# A helical minibinder against a Nostoc guanylate cyclase

The surface covered by the binder ran from the target's N-terminal helix, across several strands, to a helix and loop near its C-terminus. It was largely nonpolar, with scattered lysines and glutamines. The target was a guanylate cyclase from Nostoc, possibly a single domain of it, and the binder had 64 residues in three helices.

Target sequence: MLSPELLAKAFPFHFAFSRNREIVQTGEVLERISPEPLVGKLIEQHFQINRPKILIDFDAISKQPRALFILEFLHNGMQLKGQMMYQPEEEVIFFLGSPWITDTTSLAPLGIKLK

Starting binder: SEGKELLKLFREVFAEAKKHPKHKRIFEIFAEQNLEIIDFFADEKYKKEAIKVLKEMLEYLKKN

Predicted structure:
Amino acid sequence: MLSPELLAKAFPFHFAFSRNREIVQTGEVLERISPEPLVGKLIEQHFQINRPKILIDFDAISKQPRALFILEFLHNGMQLKGQMMYQPEEEVIFFLGSPWITDTTSLAPLGIKLK
Amino acid sequence: SEGKELLKLFREVFAEAKKHPKHKRIFEIFAEQNLEIIDFFADEKYKKEAIKVLKEMLEYLKKN
């Protein structure tokens, strides 16, 4: 597994969470754009799962290793597209997501500059 | 520049992928996600080389 520091840089919008839905790690940009620290908070305080239609539950999510998840960051409405990777050694799930870009107008909440 | 820093990051991640053959999937996700968005970055000077590194990483992971 990548070190937490390198992982934060490599997946700037990722987060990882524990069995009790506590966020334990975040990507560099996700942390920067959040109005408060995410580590220690519950997933449902800051995100909702728009797709697939399942509860925010560790066991339910861990049974969906091939599903494409669309989450919404509640603070700014940014949608994130990615996969949920269960890591049994750490007892965490990584949401390895990136901004879901459907057109150029979706980029403003991401802090990405267009030419 | 952002393009130069991205290229450096991509090379660092590729080097890490070679050290962790049991964790191919995370590196495949990394390369695929960055290929989807690379065209939105403004720095054309390094874009072609950055794409090349990501594609080489995917080829490496496929074979190893």

All structures and outcomes here came from computer prediction, and none was measured. Each design was compared with the reference, meaning the best design up to that point, and its swaps were carried forward only if it became the new reference. Swapped residues always belong to the binder.

## 1. Gln33Phe/Glu44Asp

Gln33Phe/Glu44Asp was predicted to bind far worse, and the model could not place it reliably. Gln33, in helix 2, had hydrogen-bonded to the backbone of target Leu96, which a phenylalanine side chain cannot do. Glu44 had no lasting target contact, making position 33 the likelier cause.

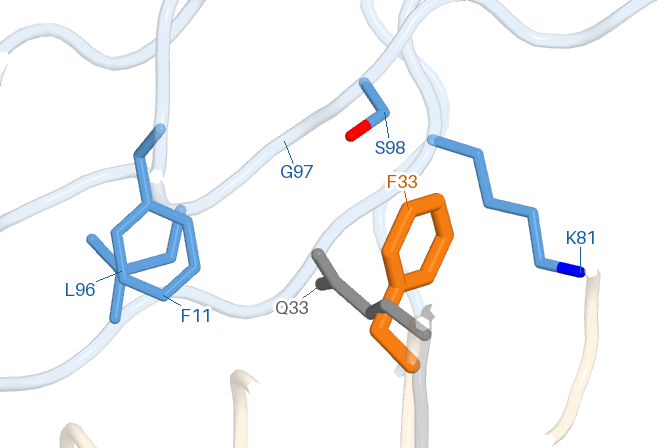
Gln33Phe near Phe11 and Leu96, with the old side chain gray, the new one orange and target residues blue. In every panel, a dashed line is a polar contact in that particular model; a bond that most other predictions lack is treated as absent in the text.

## 2. Glu16Leu/Gln33Glu

The model judged Glu16Leu/Gln33Glu much less likely to bind and found no dependable pose. Glu16, in helix 1, had rested against target Leu2 and Leu6. Glutamate at 33 kept glutamine's shape but lacked its hydrogen-bond donor. Either swap could have contributed.

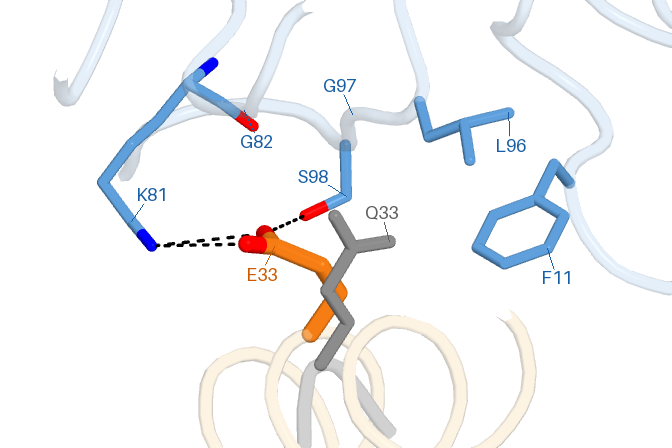
Gln33Glu beside target Lys81, Leu96 and Ser98.

## 3. His20Pro/Ile29Ala/Ala42Ile

His20Pro/Ile29Ala/Ala42Ile ranked worse, with an uncertain pose. Ile29, in helix 2, had packed against target Phe11 and Leu96, and alanine probably left that space underfilled. The loop swaps could also have mattered, although His20 had only grazed target Met1 and Ala42 had no regular contact.

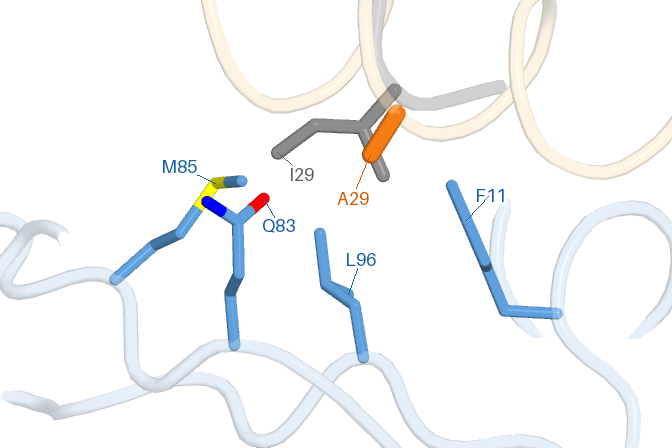
Ile29Ala with target Phe11, Met85 and Leu96.

## 4. His23Phe/Phe40Trp

His23Phe/Phe40Trp was predicted to be harmless but no help. Phe23 gave up histidine's hydrogen bond to the backbone of target Met1 and lay against Met1 and Leu2. Trp40, at the end of helix 2, kept target Ile101 and added Leu107. The extra packing brought no net gain.

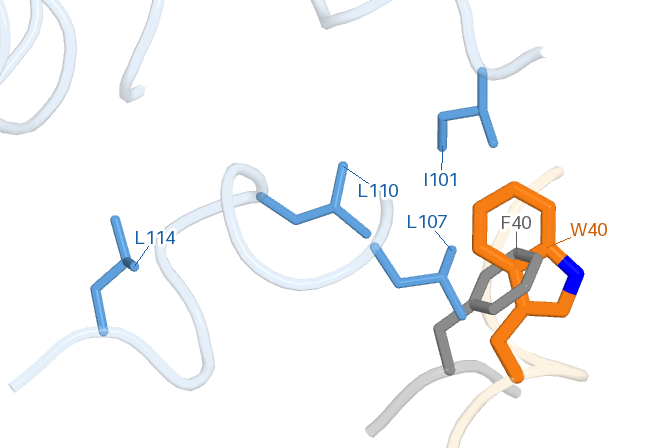
Phe40Trp among target Ile101, Leu107 and Leu110.

## 5. Phe41Val/Tyr60Phe

Phe41Val/Tyr60Phe ranked better and became the reference. Neither loop position 41 nor helix 3 position 60 touched the target consistently, before or after. Elsewhere, binder Val13 met target Leu6, while binder Arg25 gained packing with target Pro65 and a hydrogen bond to the Met84 backbone. The benefit may therefore have been indirect.

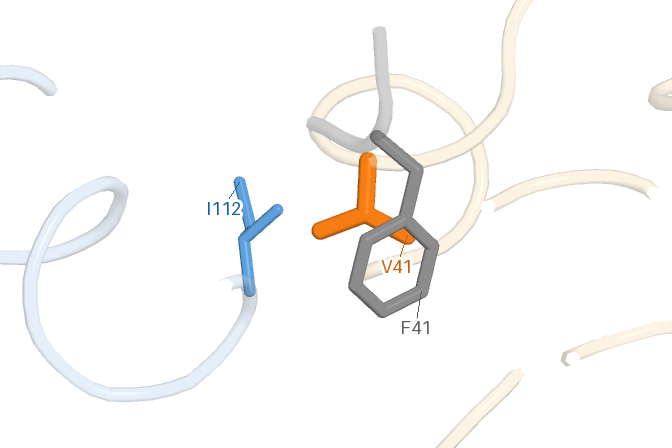
Phe41Val near target Ile112.

## 6. Glu2Val/Phe40Ser

Glu2Val/Phe40Ser was expected to hurt binding badly. Glu2 had touched target Ile112, and Phe40 had covered Thr104 and Leu107; neither replacement kept its contacts. Binder Arg25 also lost its links to target Pro65 and Met84. Serine was plausibly too small and polar for this patch, though its effect was not isolated.

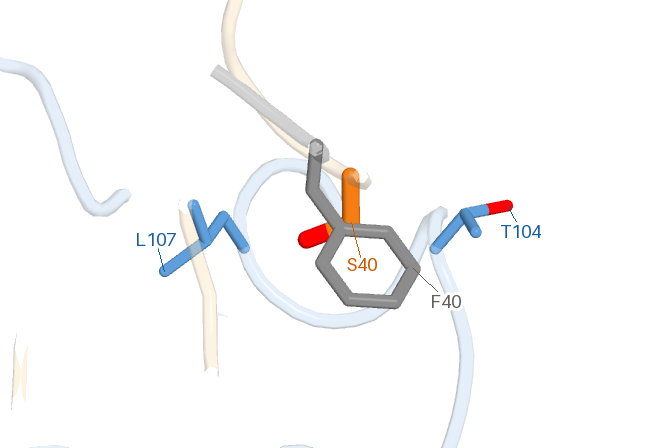
Phe40Ser with target Thr104 and Leu107.

## 7. His20Met/Glu49Lys

With His20Met/Glu49Lys, the model rated binding more likely, and the design became the reference. The flexible, nonpolar Met20 settled against target Met1, which histidine had only brushed. Position 49, in helix 3, remained out of contact. Binder Glu44 gained a salt bridge to target Lys115, although binder Lys47 also brought a like charge close to it. Neither swap could be credited alone.

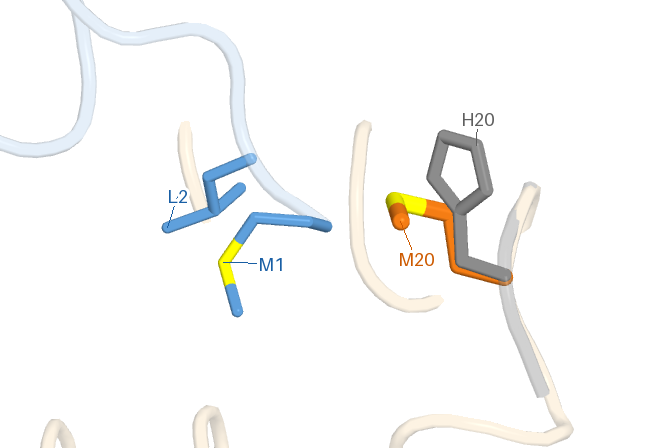
His20Met beside target Met1 and Leu2.

## 8. Lys22Glu/His23Gly

Lys22Glu/His23Gly was predicted to be helpful and was adopted as the reference. Early in helix 2, Glu22 came just within reach of target Met85 and Gln87, while Gly23 gave up the hydrogen bond to Met1. Binder Arg25 gained target Arg66 and binder Gln33 gained Ser98, but some packing against Leu2 and Leu96 disappeared. Helix 2 may have seated differently; the contacts gave no clear explanation.

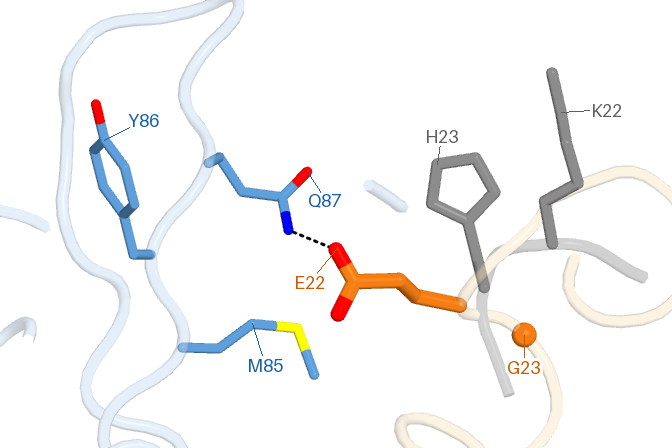
Lys22Glu/His23Gly near target Met85 and Gln87, with the old binder laid onto the new pose.

## 9. Ala17Gln/Glu36Arg

Ala17Gln/Glu36Arg ranked far worse and had no trustworthy pose. Glu36, in helix 2, had formed a salt bridge with target Lys81, so arginine probably turned attraction into repulsion. Glutamine at 17 also added bulk where alanine had lightly touched target Leu2.

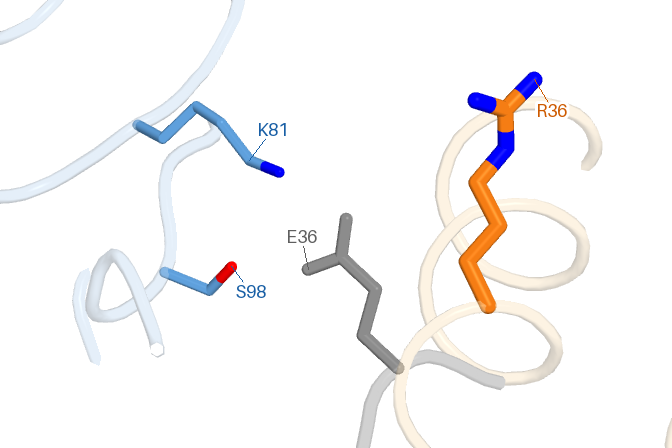
Glu36Arg near target Lys81 and Ser98, with the variant laid onto the earlier design's pose.

## 10. Glu2Asp/Glu22Gly/Gln33Glu

The model expected Glu2Asp/Glu22Gly/Gln33Glu to bind worse. Asp2 lost contact with target Lys115, and Gly22 lost the faint contacts with Met85 and Gln87. Glu33 still lay against target Phe11 and Ser98 and added Gly97, but made no hydrogen bond to Leu96. As in designs 1 and 2, this suggested that position 33 needed a donor.

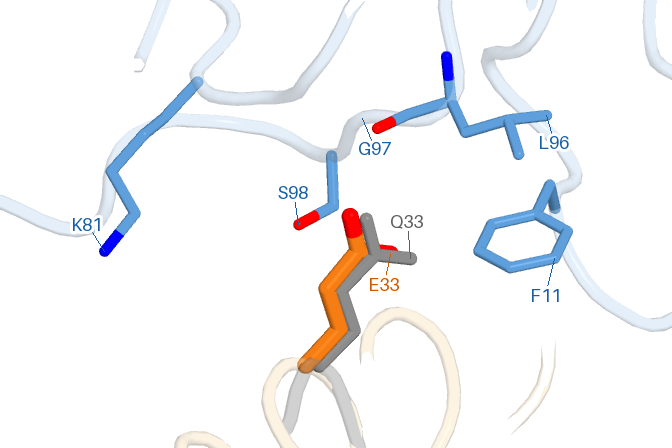
Gln33Glu with target Phe11, Leu96, Gly97 and Ser98.

## 11. Lys8Glu/Tyr46Phe/Val53Ile

Lys8Glu/Tyr46Phe/Val53Ile was expected to help and took over as the reference. None of these positions, in helices 1 and 3, had a steady target contact before or after. Binder Glu22 gained a hydrogen bond to the backbone of target Met1, and binder Ile37 reached Leu110. Altered packing within the binder was one possible cause.

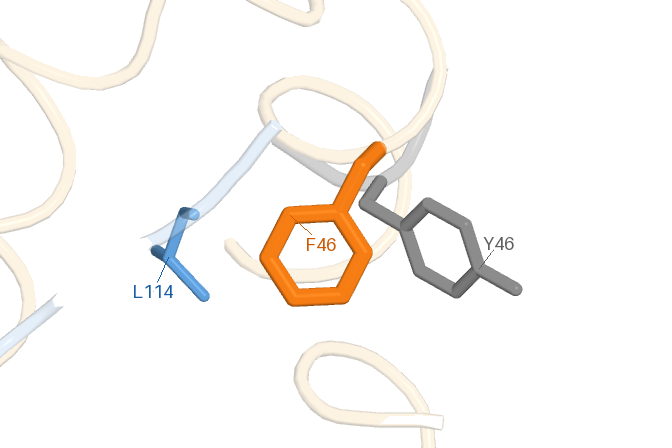
Tyr46Phe near target Leu114.

## 12. Asp39Lys/Phe40Tyr/Val41Phe

Asp39Lys/Phe40Tyr/Val41Phe left the ranking about unchanged. Lys39, like the aspartate, stayed off the target, and Tyr40 kept target Ile101 but lost Leu107. Where valine had skimmed Leu114, Phe41 hydrogen-bonded to it backbone to backbone and packed against Leu107 and Ile112. Binder Glu22 lost its bond to Met1, so gains and losses may have cancelled.

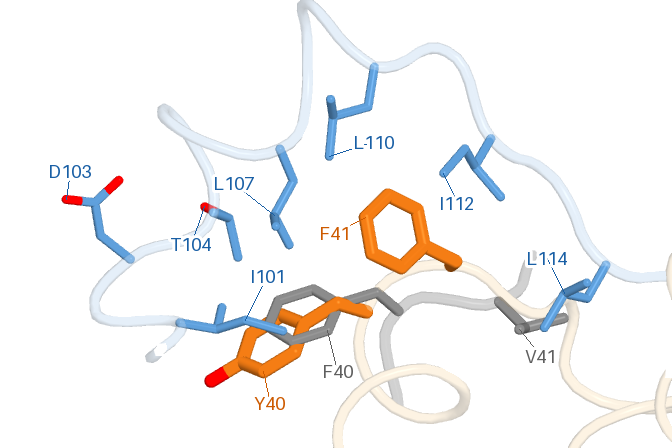
Phe40Tyr/Val41Phe among target Ile101, Leu107, Ile112 and Leu114.

## 13. Glu12Leu/Asp39Lys

Glu12Leu/Asp39Lys was predicted to be very harmful. Glu12 had lain against target Leu6, but leucine did not. The pose shifted: helix 1 lost contacts with target Leu6 and Lys9, while helix 3 met Leu2, Lys9 and Ala10. Lys39 again made no contact and had been tolerated in design 12, which cast suspicion on Glu12Leu.

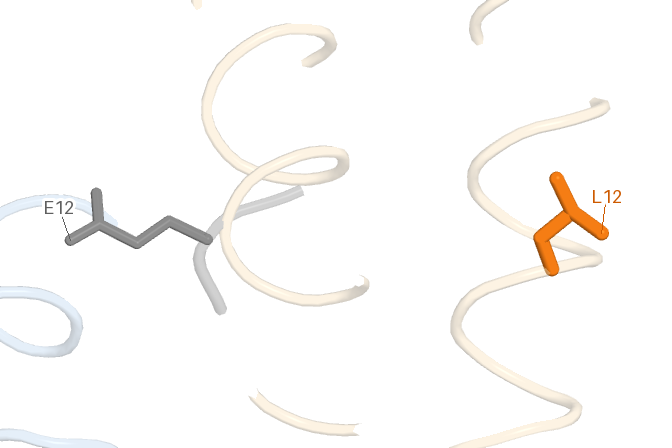
Glu12Leu, with the old binder laid onto the new pose and no target residue close enough to draw.

## 14. Phe14Tyr/Phe40Tyr

Phe14Tyr/Phe40Tyr made no real difference to predicted binding. Position 14, in helix 1, stayed clear of the target. Tyr40 retained target Ile101 and Leu107, adding Thr104 and a backbone-to-backbone hydrogen bond with Lys115, while binder Ile37 lost Ile112. Position 40 again appeared to accept a different aromatic ring.

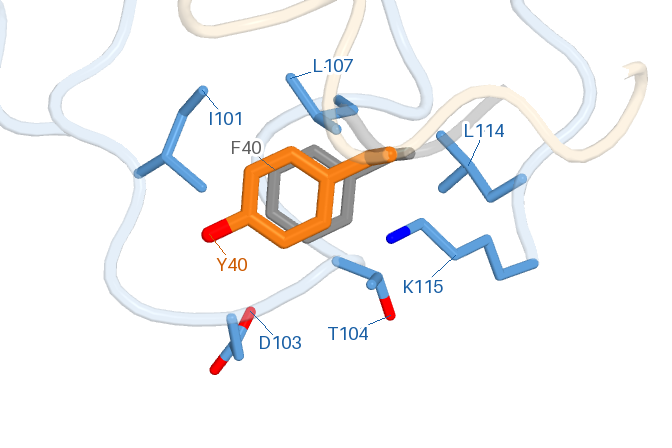
Phe40Tyr with target Ile101, Thr104, Leu107 and Lys115.

## 15. Leu6Glu/Val41Phe

By the model, Leu6Glu/Val41Phe was less likely to bind. Phe41 touched target Leu110, and the pose shifted, with helix 3 replacing helix 1 at target Lys9. Binder position 6 had no target contact with either side chain, but a charge there may have disturbed the binder's own packing.

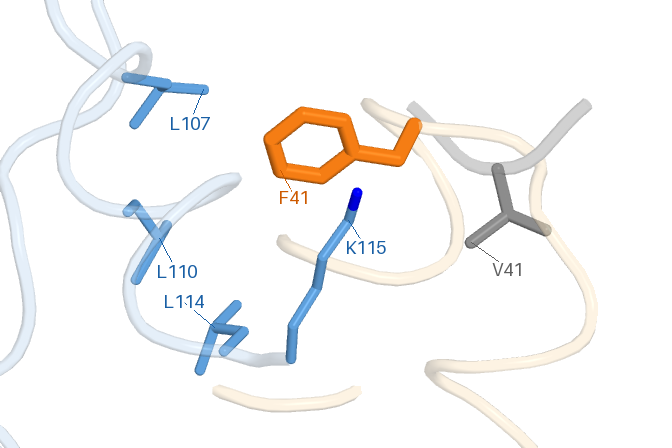
Val41Phe near target Leu107, Leu110 and Leu114.

## 16. Val41Phe/Lys47Ile

Val41Phe/Lys47Ile ranked level with the reference. Phe41 lay against target Leu107, and position 47, in helix 3, stayed out of contact. Helix 3 again displaced helix 1, so such a shift was not necessarily costly. With design 12, this pointed toward Leu6Glu as the trouble in design 15.

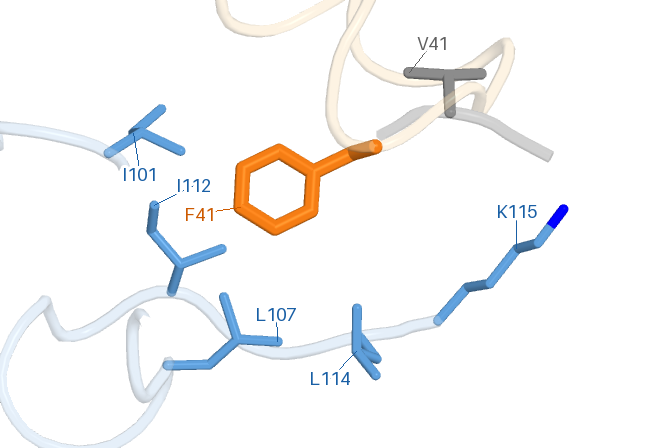
Val41Phe near target Ile101, Leu107 and Ile112.

## The final design

Design 11 was the best overall, ranking far better than the start with a confidently predicted interface. It carried Lys8Glu/His20Met/Lys22Glu/His23Gly/Phe41Val/Tyr46Phe/Glu49Lys/Val53Ile/Tyr60Phe.

Final binder: SEGKELLELFREVFAEAKKMPEGKRIFEIFAEQNLEIIDFVADEKFKKKAIKILKEMLEFLKKN

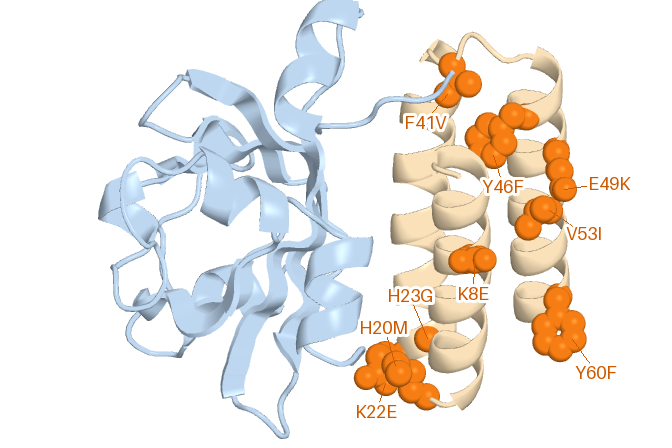
The final complex, with the target pale blue, the binder pale orange and side chains that differ from the start as orange spheres.

## What the target wants from a binder

The predictions favored a nonpolar face on binder helix 2. Ile26, Ile29 and Phe30 surrounded target Phe11, Ile37 met Leu110 and Ile112, and an aromatic residue at 40 covered Ile101 and Leu107. Three polar binder residues flanked this packing: Gln33 bonded to the Leu96 backbone, Glu36 paired with Lys81, and Arg25 bonded to Gln83 and the Pro65 and Met84 backbones.

At the target's N-terminal end, the favored design placed nonpolar Met20 against Met1 and Leu2, with Glu22 bonding to the Met1 backbone and Gly23 alongside. Binder Leu9, Glu12, Val13 and Glu16 lined the target's first helix.

The predictions argued against losing the donor at binder position 33, reversing the charge at 36, shrinking 29 or 40, putting leucine at 12 or charging 6, although each was tested only alongside other swaps. Added aromatic bulk at 40 and 41 brought no net predicted gain, whereas two of the improvements came from swaps with no steady target contact.